# Shaping a minibinder against a bacterial RelE/ParE family toxin

The target is a type II toxin-antitoxin system toxin of the RelE/ParE family: MLKLNLSRDALDFLKSLPGKQYKQVVGTLFKLLELPEPHDSQPLKGYSYRRVDIGEYRIVYSVQEDELRIPLIGKRNDDDVYKRLERKEN

The starting binder has 76 residues: PKVILHIKKENIEEQLEEVYKQAVKEIGLTNEDDKETVSTFVNMAGDQFKETGKKIFVESWIDSNGEEIVQEFILN

A model of the two together, with the target as the first chain:
Amino acid sequence: MLKLNLSRDALDFLKSLPGKQYKQVVGTLFKLLELPEPHDSQPLKGYSYRRVDIGEYRIVYSVQEDELRIPLIGKRNDDDVYKRLERKEN
Amino acid sequence: PKVILHIKKENIEEQLEEVYKQAVKEIGLTNEDDKETVSTFVNMAGDQFKETGKKIFVESWIDSNGEEIVQEFILN
């Protein structure tokens, strides 16, 4: 069983979601804890992270040791996801 | 710090307020945003146990003071 590690940014995004969207994203997090590389997971070009999409949202994540690490959750059609991710990499 | 929080299988939802209060007290949190974060993870643990049948949910996060908090939830 992987340990869930949510960044402050990912936590804040989750807290901002309406209940239905929150449950969709959290449900996907639970699935990643069981199977971190589902068929719809893709590497994030230029980064060591992977991504999965659920509805309008994207979960950016990595698996390191026994942790599922989530540096970012955001809208999948938003260029801001990459800008926010670059700030974390720097 | 690390806290271990027990939830009984029966009436999970009805226990979450007390689990929240226990977590806040044991960690020693005073910041309201940190307390809200604990509430979020308590609700996630409840959902995890109700939806997946898992018996352990462990998560970590960084509080407003930059300290790592680890919460381990156990379904009994």
């Amino acid at each position: 069983m992987l340990k869930l590690n949510l960044s402050r940014d990912a936590l804040d995004f989750l807290k901002s979601l309406p209940g239905k969207q929150y449950k969709q994203v959290v449900g996907t997090l639970f699935k990643l804890l069981e199977l971190p590389e589902p068929h719809d997971s893709q590497p994030l070009k230029g980064y060591s992270y992977r991504r999965v999409d659920i509805g309008e949202y994207r979960i950016v994540y990595s698996v390191q040791e026994d942790e599922l690490r989530i540096p970012l959750i955001g809208k999948r059609n938003d260029d801001d996801v990459y800008k926010r991710l670059e700030r974390k990499e720097n | 710090p690390k806290v271990i929080l027990h939830i009984k299988k029966e009436n999970i939802e009805e226990q979450l307020e007390e689990v929240y209060k226990q977590a806040v007290k044991e960690i020693g949190l005073t910041n309201e945003d940190d307390k809200e974060t604990v509430s979020t993870f308590v609700n996630m643990a409840g959902d995890q146990f109700k939806e997946t049948g898992k018996k352990i949910f462990v998560e970590s996060w960084i509080d407003s003071n930059g300290e790592e908090i680890v919460q381990e939830f156990i379904l009994n």

The site combines an exposed target strand, Lys3 to Leu6, with helices bearing the hydrophobic Leu11, Val26, Phe30 and Leu33. The target's Arg8, Lys15 and Glu34 add charges around them. The binder lays its helix 2 across this surface and pairs its strand 2 with the target strand.

All structures and binding effects described here are computed rather than measured. Each design is compared with the template, the best sequence so far, which is replaced only when a design outranks it.

## The borders of the site

The p.Asp47Val and p.Lys54His changes together seem to hurt predicted binding. Binder Lys54 forms a salt bridge with target Glu34, whereas His54 offers a hydrogen bond and a contact with target Met1. Val47 also loses most of the contact Asp47 has with target Phe30. Either loss could be responsible.

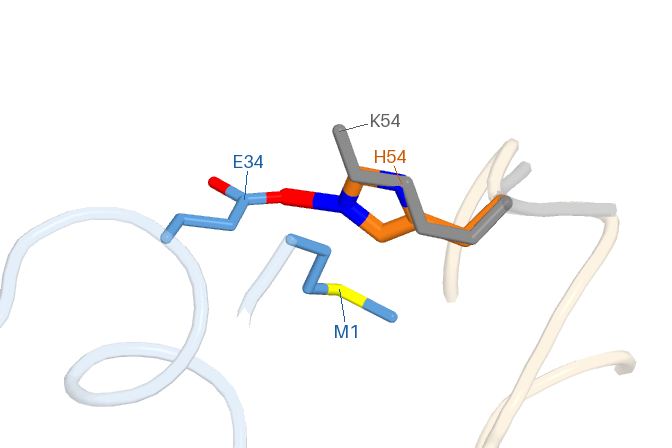
The p.Lys54His substitution, with the old side chain in gray, the new in orange, and target Met1 and Glu34 in blue. In every panel, a dashed line is a polar contact in that particular model; a bond that most other predictions lack is treated as absent in the text.

For p.Thr37Lys with p.Glu51Ile, the computed verdict is strongly destabilizing for binding. The design has no reliable bound arrangement, so its contacts cannot be read. In the template, Thr37 rests against target Leu11 and hydrogen-bonds to Lys15, while binder Glu51 only grazes target Phe30. A long, positive side chain may fit poorly beside Lys15, though its effect is not isolated.

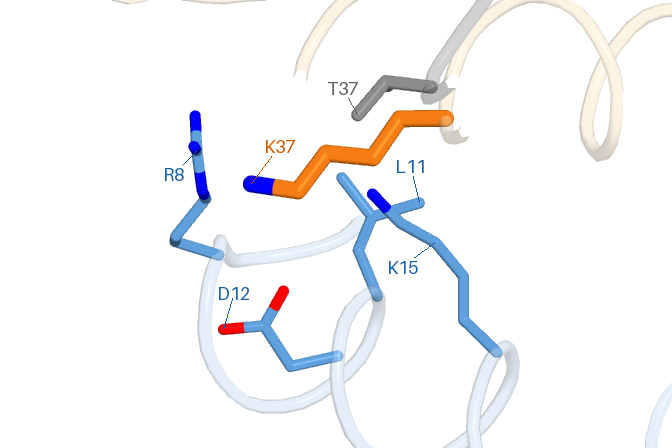
The p.Thr37Lys substitution laid onto the template's pose, near target Arg8, Leu11, Asp12 and Lys15.

Predicted binding deteriorates after p.Ile62Leu and p.Ser64Asn. The backbone hydrogen bond from binder position 62 to target Arg8 disappears, and neither new residue keeps a steady contact. Contacts from binder Asp47 to target Phe30 and from binder Phe57 to target Leu33 also go, suggesting a wider shift in fit.

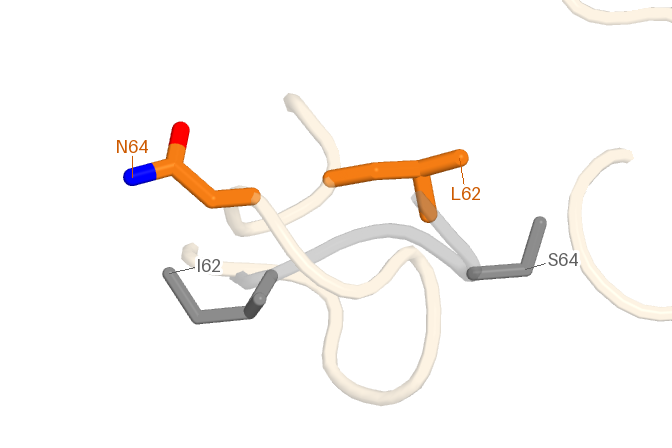
The p.Ile62Leu and p.Ser64Asn substitutions, with the old binder laid onto the new pose.

For p.Glu51Asp, modelled binding is steady. Binder Glu51 only brushes target Phe30, so shortening it while keeping its charge appears to sacrifice little. The template stays unchanged.

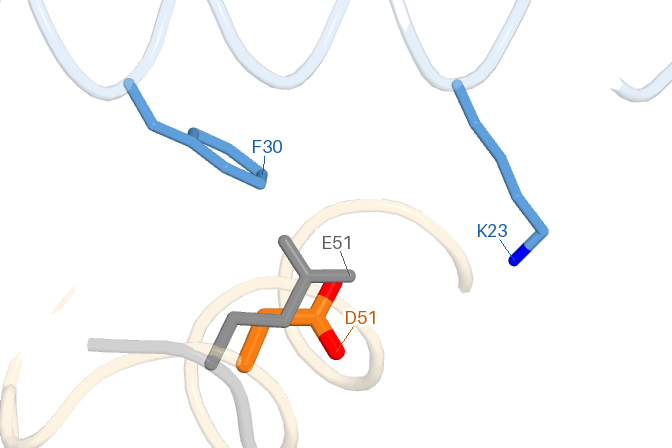
The p.Glu51Asp substitution near target Lys23 and Phe30.

## Along strand 2

The p.Ser64Trp change seems to hurt predicted binding badly. Ser64 sits in a binder loop, in faint contact with target Arg8, and the tryptophan design cannot be placed with confidence. The large ring may crowd this corner, but the contacts do not establish a cause.

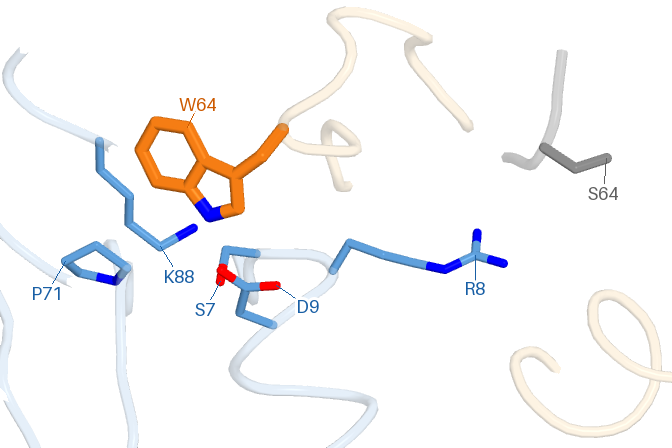
The p.Ser64Trp substitution laid onto the template's pose, near target Ser7, Arg8, Asp9, Pro71 and Lys88.

The design carrying p.Glu51Pro and p.Val58Glu is predicted to be strongly destabilized in binding, and it yields no dependable complex. Template Val58 lies against target Lys3 and pairs its backbone with Leu4. Glutamate favors a strand less than valine does, and proline can disrupt helix 2, so either substitution could undermine the binding surface.

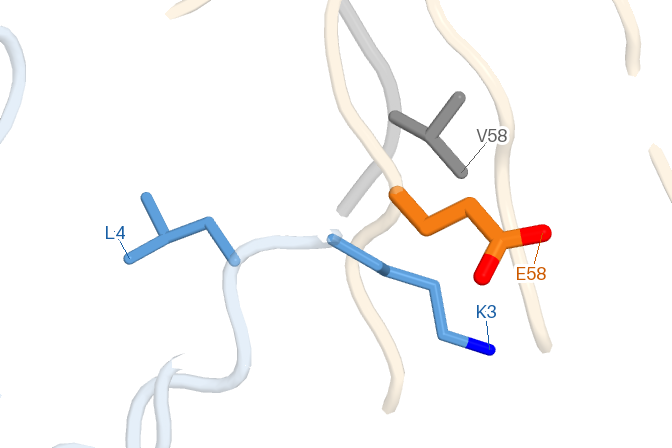
The p.Val58Glu substitution laid onto the template's pose, beside target Lys3 and Leu4.

Computed binding deteriorates sharply after p.Gln48Glu and p.Ser60Gln, leaving the binder's placement uncertain. In the template, Gln48 contacts target Phe30, while Ser60 pairs with the backbone of target Leu4 and hydrogen-bonds to Asn5. A charge beside the aromatic ring may be costly, as may a longer side chain where the strands meet.

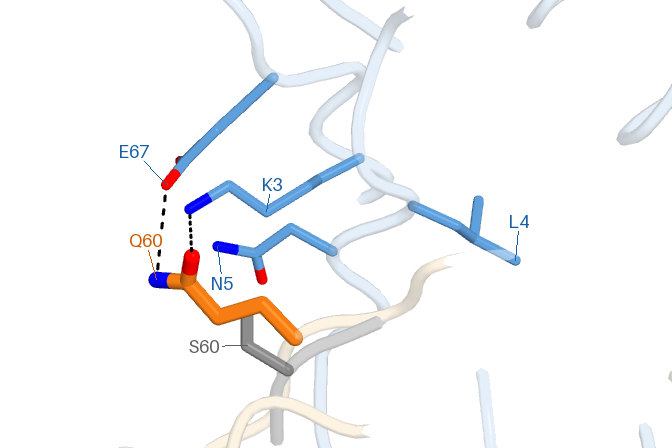
The p.Ser60Gln substitution beside target Lys3, Leu4, Asn5 and Glu67.

For p.Ser60His with p.Asp63Glu, expected binding is far lower, again without a trustworthy complex. Binder Asp63 has only a glancing contact with target Arg8. Both designs that enlarge binder Ser60 fare badly, which hints at limited room, although each carries a second substitution.

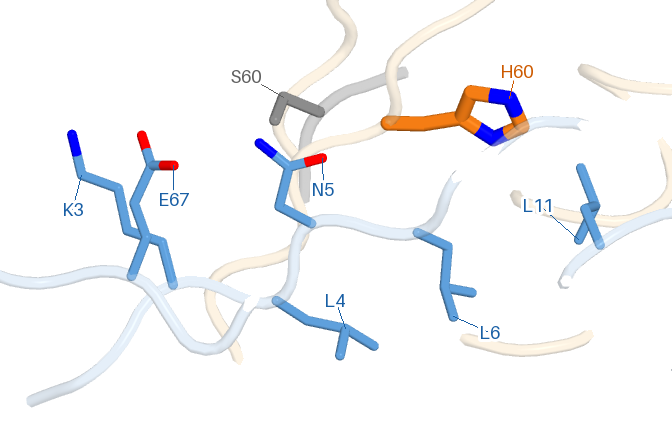
The p.Ser60His substitution among target Lys3, Leu4, Asn5, Leu6, Leu11 and Glu67.

## Facing the target helix from Arg8 to Lys15

The p.Asp33Glu and p.Lys50Leu changes in helix 2 seem to do little to predicted binding. The longer Glu33 forms a salt bridge with target Arg8, while position 50 has no steady contact before or after. Binder Met44 gains target Phe30, but binder Glu36 loses its packing against target Lys15. A new salt bridge does not guarantee a better design, and neither substitution is kept.

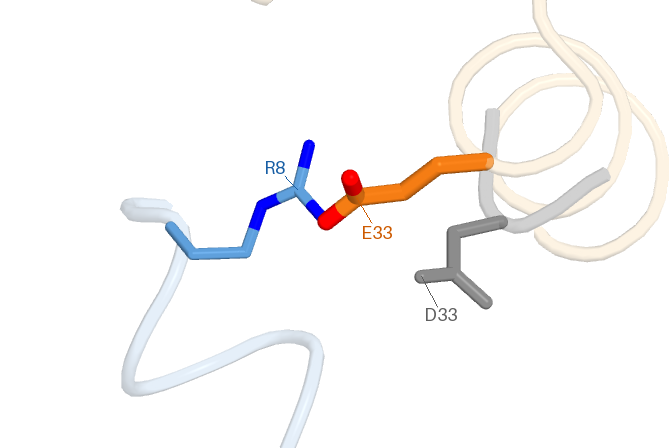
The p.Asp33Glu substitution beside target Arg8.

For p.Phe41Lys, the modelled verdict is strongly destabilizing for binding. Phe41, in binder helix 2, nestles against target Leu6 and Leu11, and with lysine no convincing bound structure emerges. The likely reason is the cost of burying a charge between hydrophobic side chains.

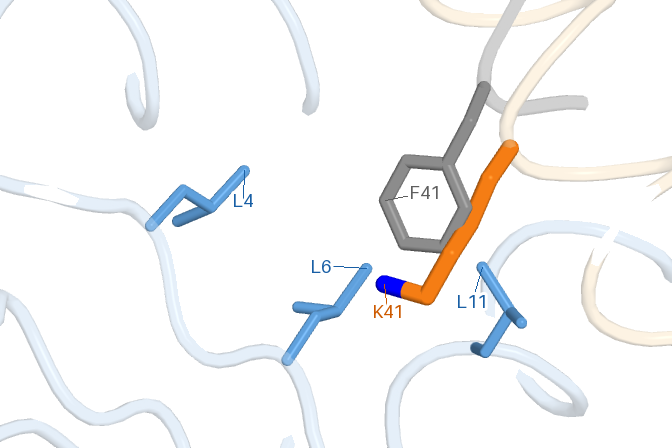
The p.Phe41Lys substitution beside target Leu4, Leu6 and Leu11.

Predicted binding deteriorates after p.Asp63Ile, and the docking becomes uncertain. The slight contact between binder Asp63 and target Arg8 does not explain this well. Aspartate might support the adjoining binder loop or attract the arginine from a distance.

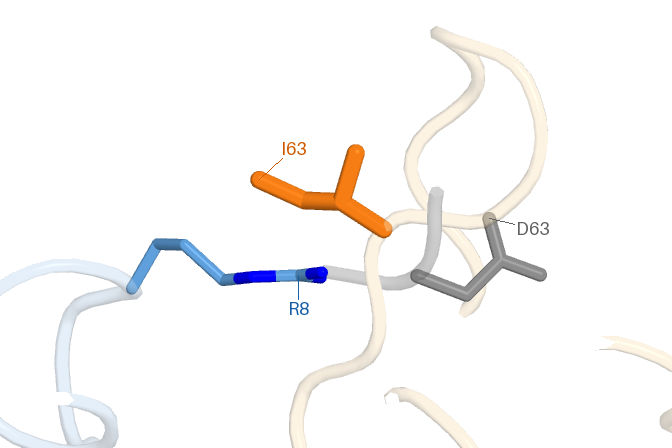
The p.Asp63Ile substitution laid onto the template's pose, near target Arg8.

For p.Thr40Phe with p.Glu59Val, computed binding is far higher. In helix 2, Thr40 scarcely reaches target Lys15 and Tyr22, whereas Phe40 lies against both, as well as Leu11 and Leu14. The ring appears to fill a largely hydrophobic hollow. Val59 keeps the contact with target Leu4 using a nonpolar side chain well suited to a strand, so both substitutions may contribute.

Elsewhere, binder Met44 trades target Leu6 for Tyr22 and Phe30, and binder Phe57 gains Phe30 as Asp47 loses it. The salt bridge from binder Asp34 to target Arg8 also goes. This design becomes the template.

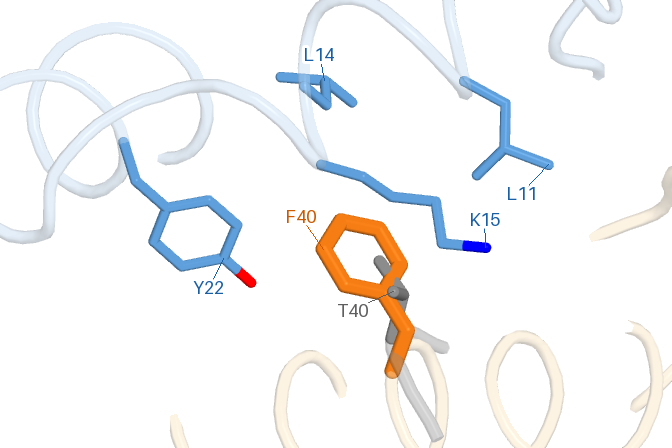
The p.Thr40Phe substitution among target Leu11, Leu14, Lys15 and Tyr22.

The p.Glu36Asp and p.Asp47Asn changes seem to leave predicted binding about where it is. Both helix 2 positions are marginal in this template. Residue 36 skims target Lys15 with either side chain, and Asn47 gives up only a faint contact with target Tyr22.

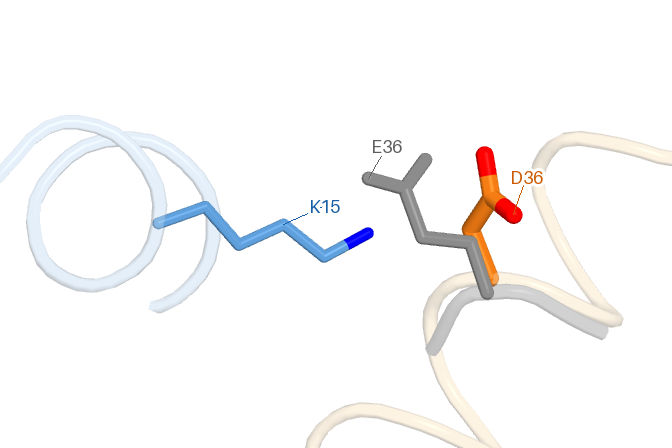
The p.Glu36Asp substitution near target Lys15.

Pairing p.Glu36Ala with p.Asp47Asn is computed to be neutral for binding. Neither new residue holds a steady contact, while binder Lys54 picks up target Met1. The negative charges at these two binder positions appear dispensable, and the template stays as it is.

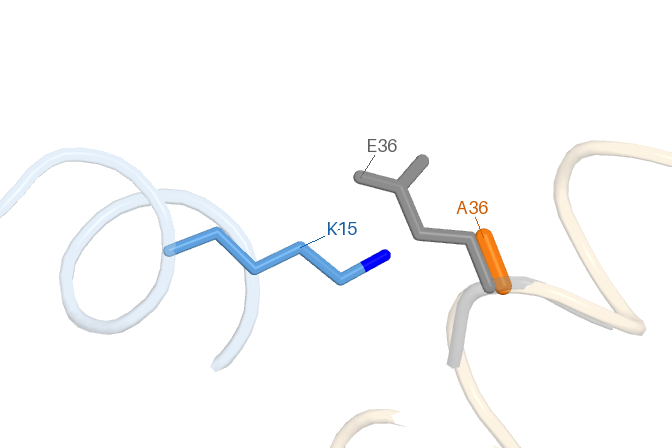
The p.Glu36Ala substitution near target Lys15.

## The surface around target Phe30 and Leu6

Predicted binding improves after p.Gln48Phe. In helix 2, Gln48 contacts target Phe30, and Phe48 reaches both Phe30 and Met1. An aromatic ring probably suits these nonpolar neighbors better than an amide does. Binder Asp47 and Thr52 also settle against Phe30. Binder Lys54 shifts its packing from target Glu34 to Met1, and binder Ser60 loses a contact with target Lys3. The substitution joins the template.

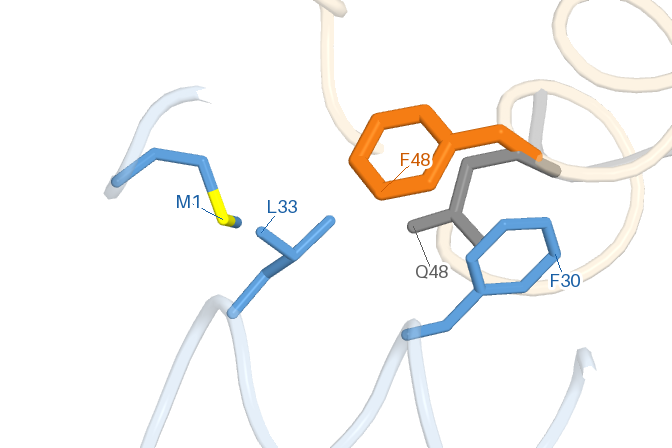
The p.Gln48Phe substitution beside target Met1, Phe30 and Leu33.

For p.Phe41Leu, modelled binding is higher. Leu41 touches target Leu6 and Leu11 more lightly than Phe41 does, so its own contacts do not explain the gain. Binder Val59, however, now reaches target Leu6. A smaller side chain may let the strand settle closer while, unlike lysine, keeping the region hydrophobic. This substitution is kept.

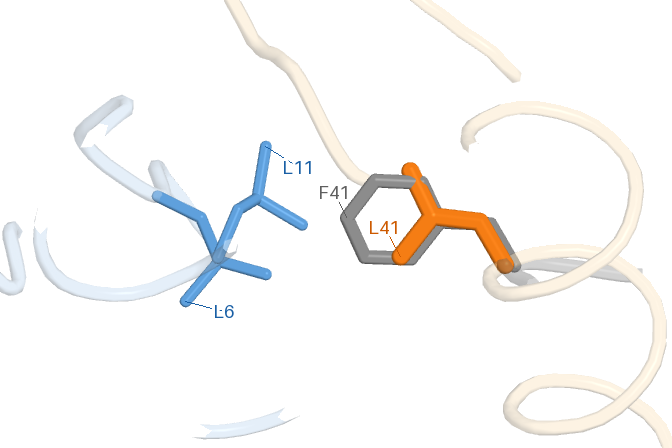
The p.Phe41Leu substitution beside target Leu6 and Leu11.

## The whole interface

The best design carries p.Thr40Phe, p.Phe41Leu, p.Gln48Phe and p.Glu59Val. It ranks far above the start in predicted binding, and its interface is modelled with confidence.

Its sequence is: PKVILHIKKENIEEQLEEVYKQAVKEIGLTNEDDKETVSFLVNMAGDFFKETGKKIFVVSWIDSNGEEIVQEFILN

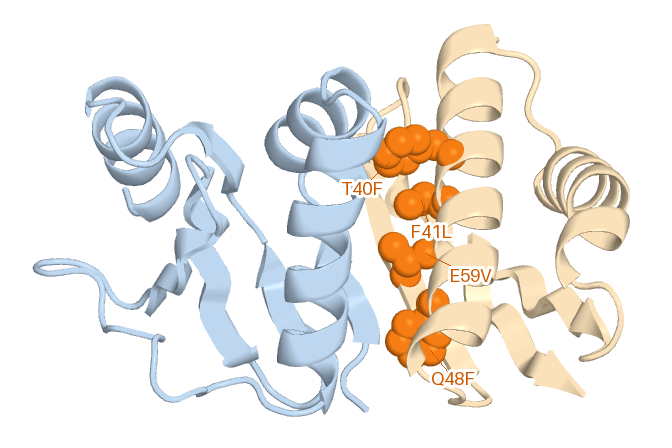
The final complex, with the target in pale blue, the binder in pale orange, and side chains that differ from the start as orange spheres.

The predictions favor a binder that sets a hydrophobic helix face beside a paired strand. On the helix, they favor an aromatic ring at position 40 against target Leu11, Leu14, Lys15 and Tyr22, and another at 48 against target Met1 and Phe30. Between them, binder Met44 covers target Val26 and Phe30, and position 41 does best with leucine among the residues tried.

On the binder strand, nonpolar Phe57, Val58 and Val59 lie along the target, while the backbones of Val58 and a small Ser60 make the pairing. The favored design also keeps the hydrogen bond from binder Thr37 to target Lys15 and the salt bridge from binder Lys54 to target Glu34. Binder positions 36, 47 and 51 tolerate modest changes.

The predictions argue against lysine at binder position 41, isoleucine at 63 and tryptophan at 64. With less certainty, because these substitutions come in pairs, they also discourage lysine at 37, proline within helix 2, glutamate at 48 or 58, and a larger side chain at 60.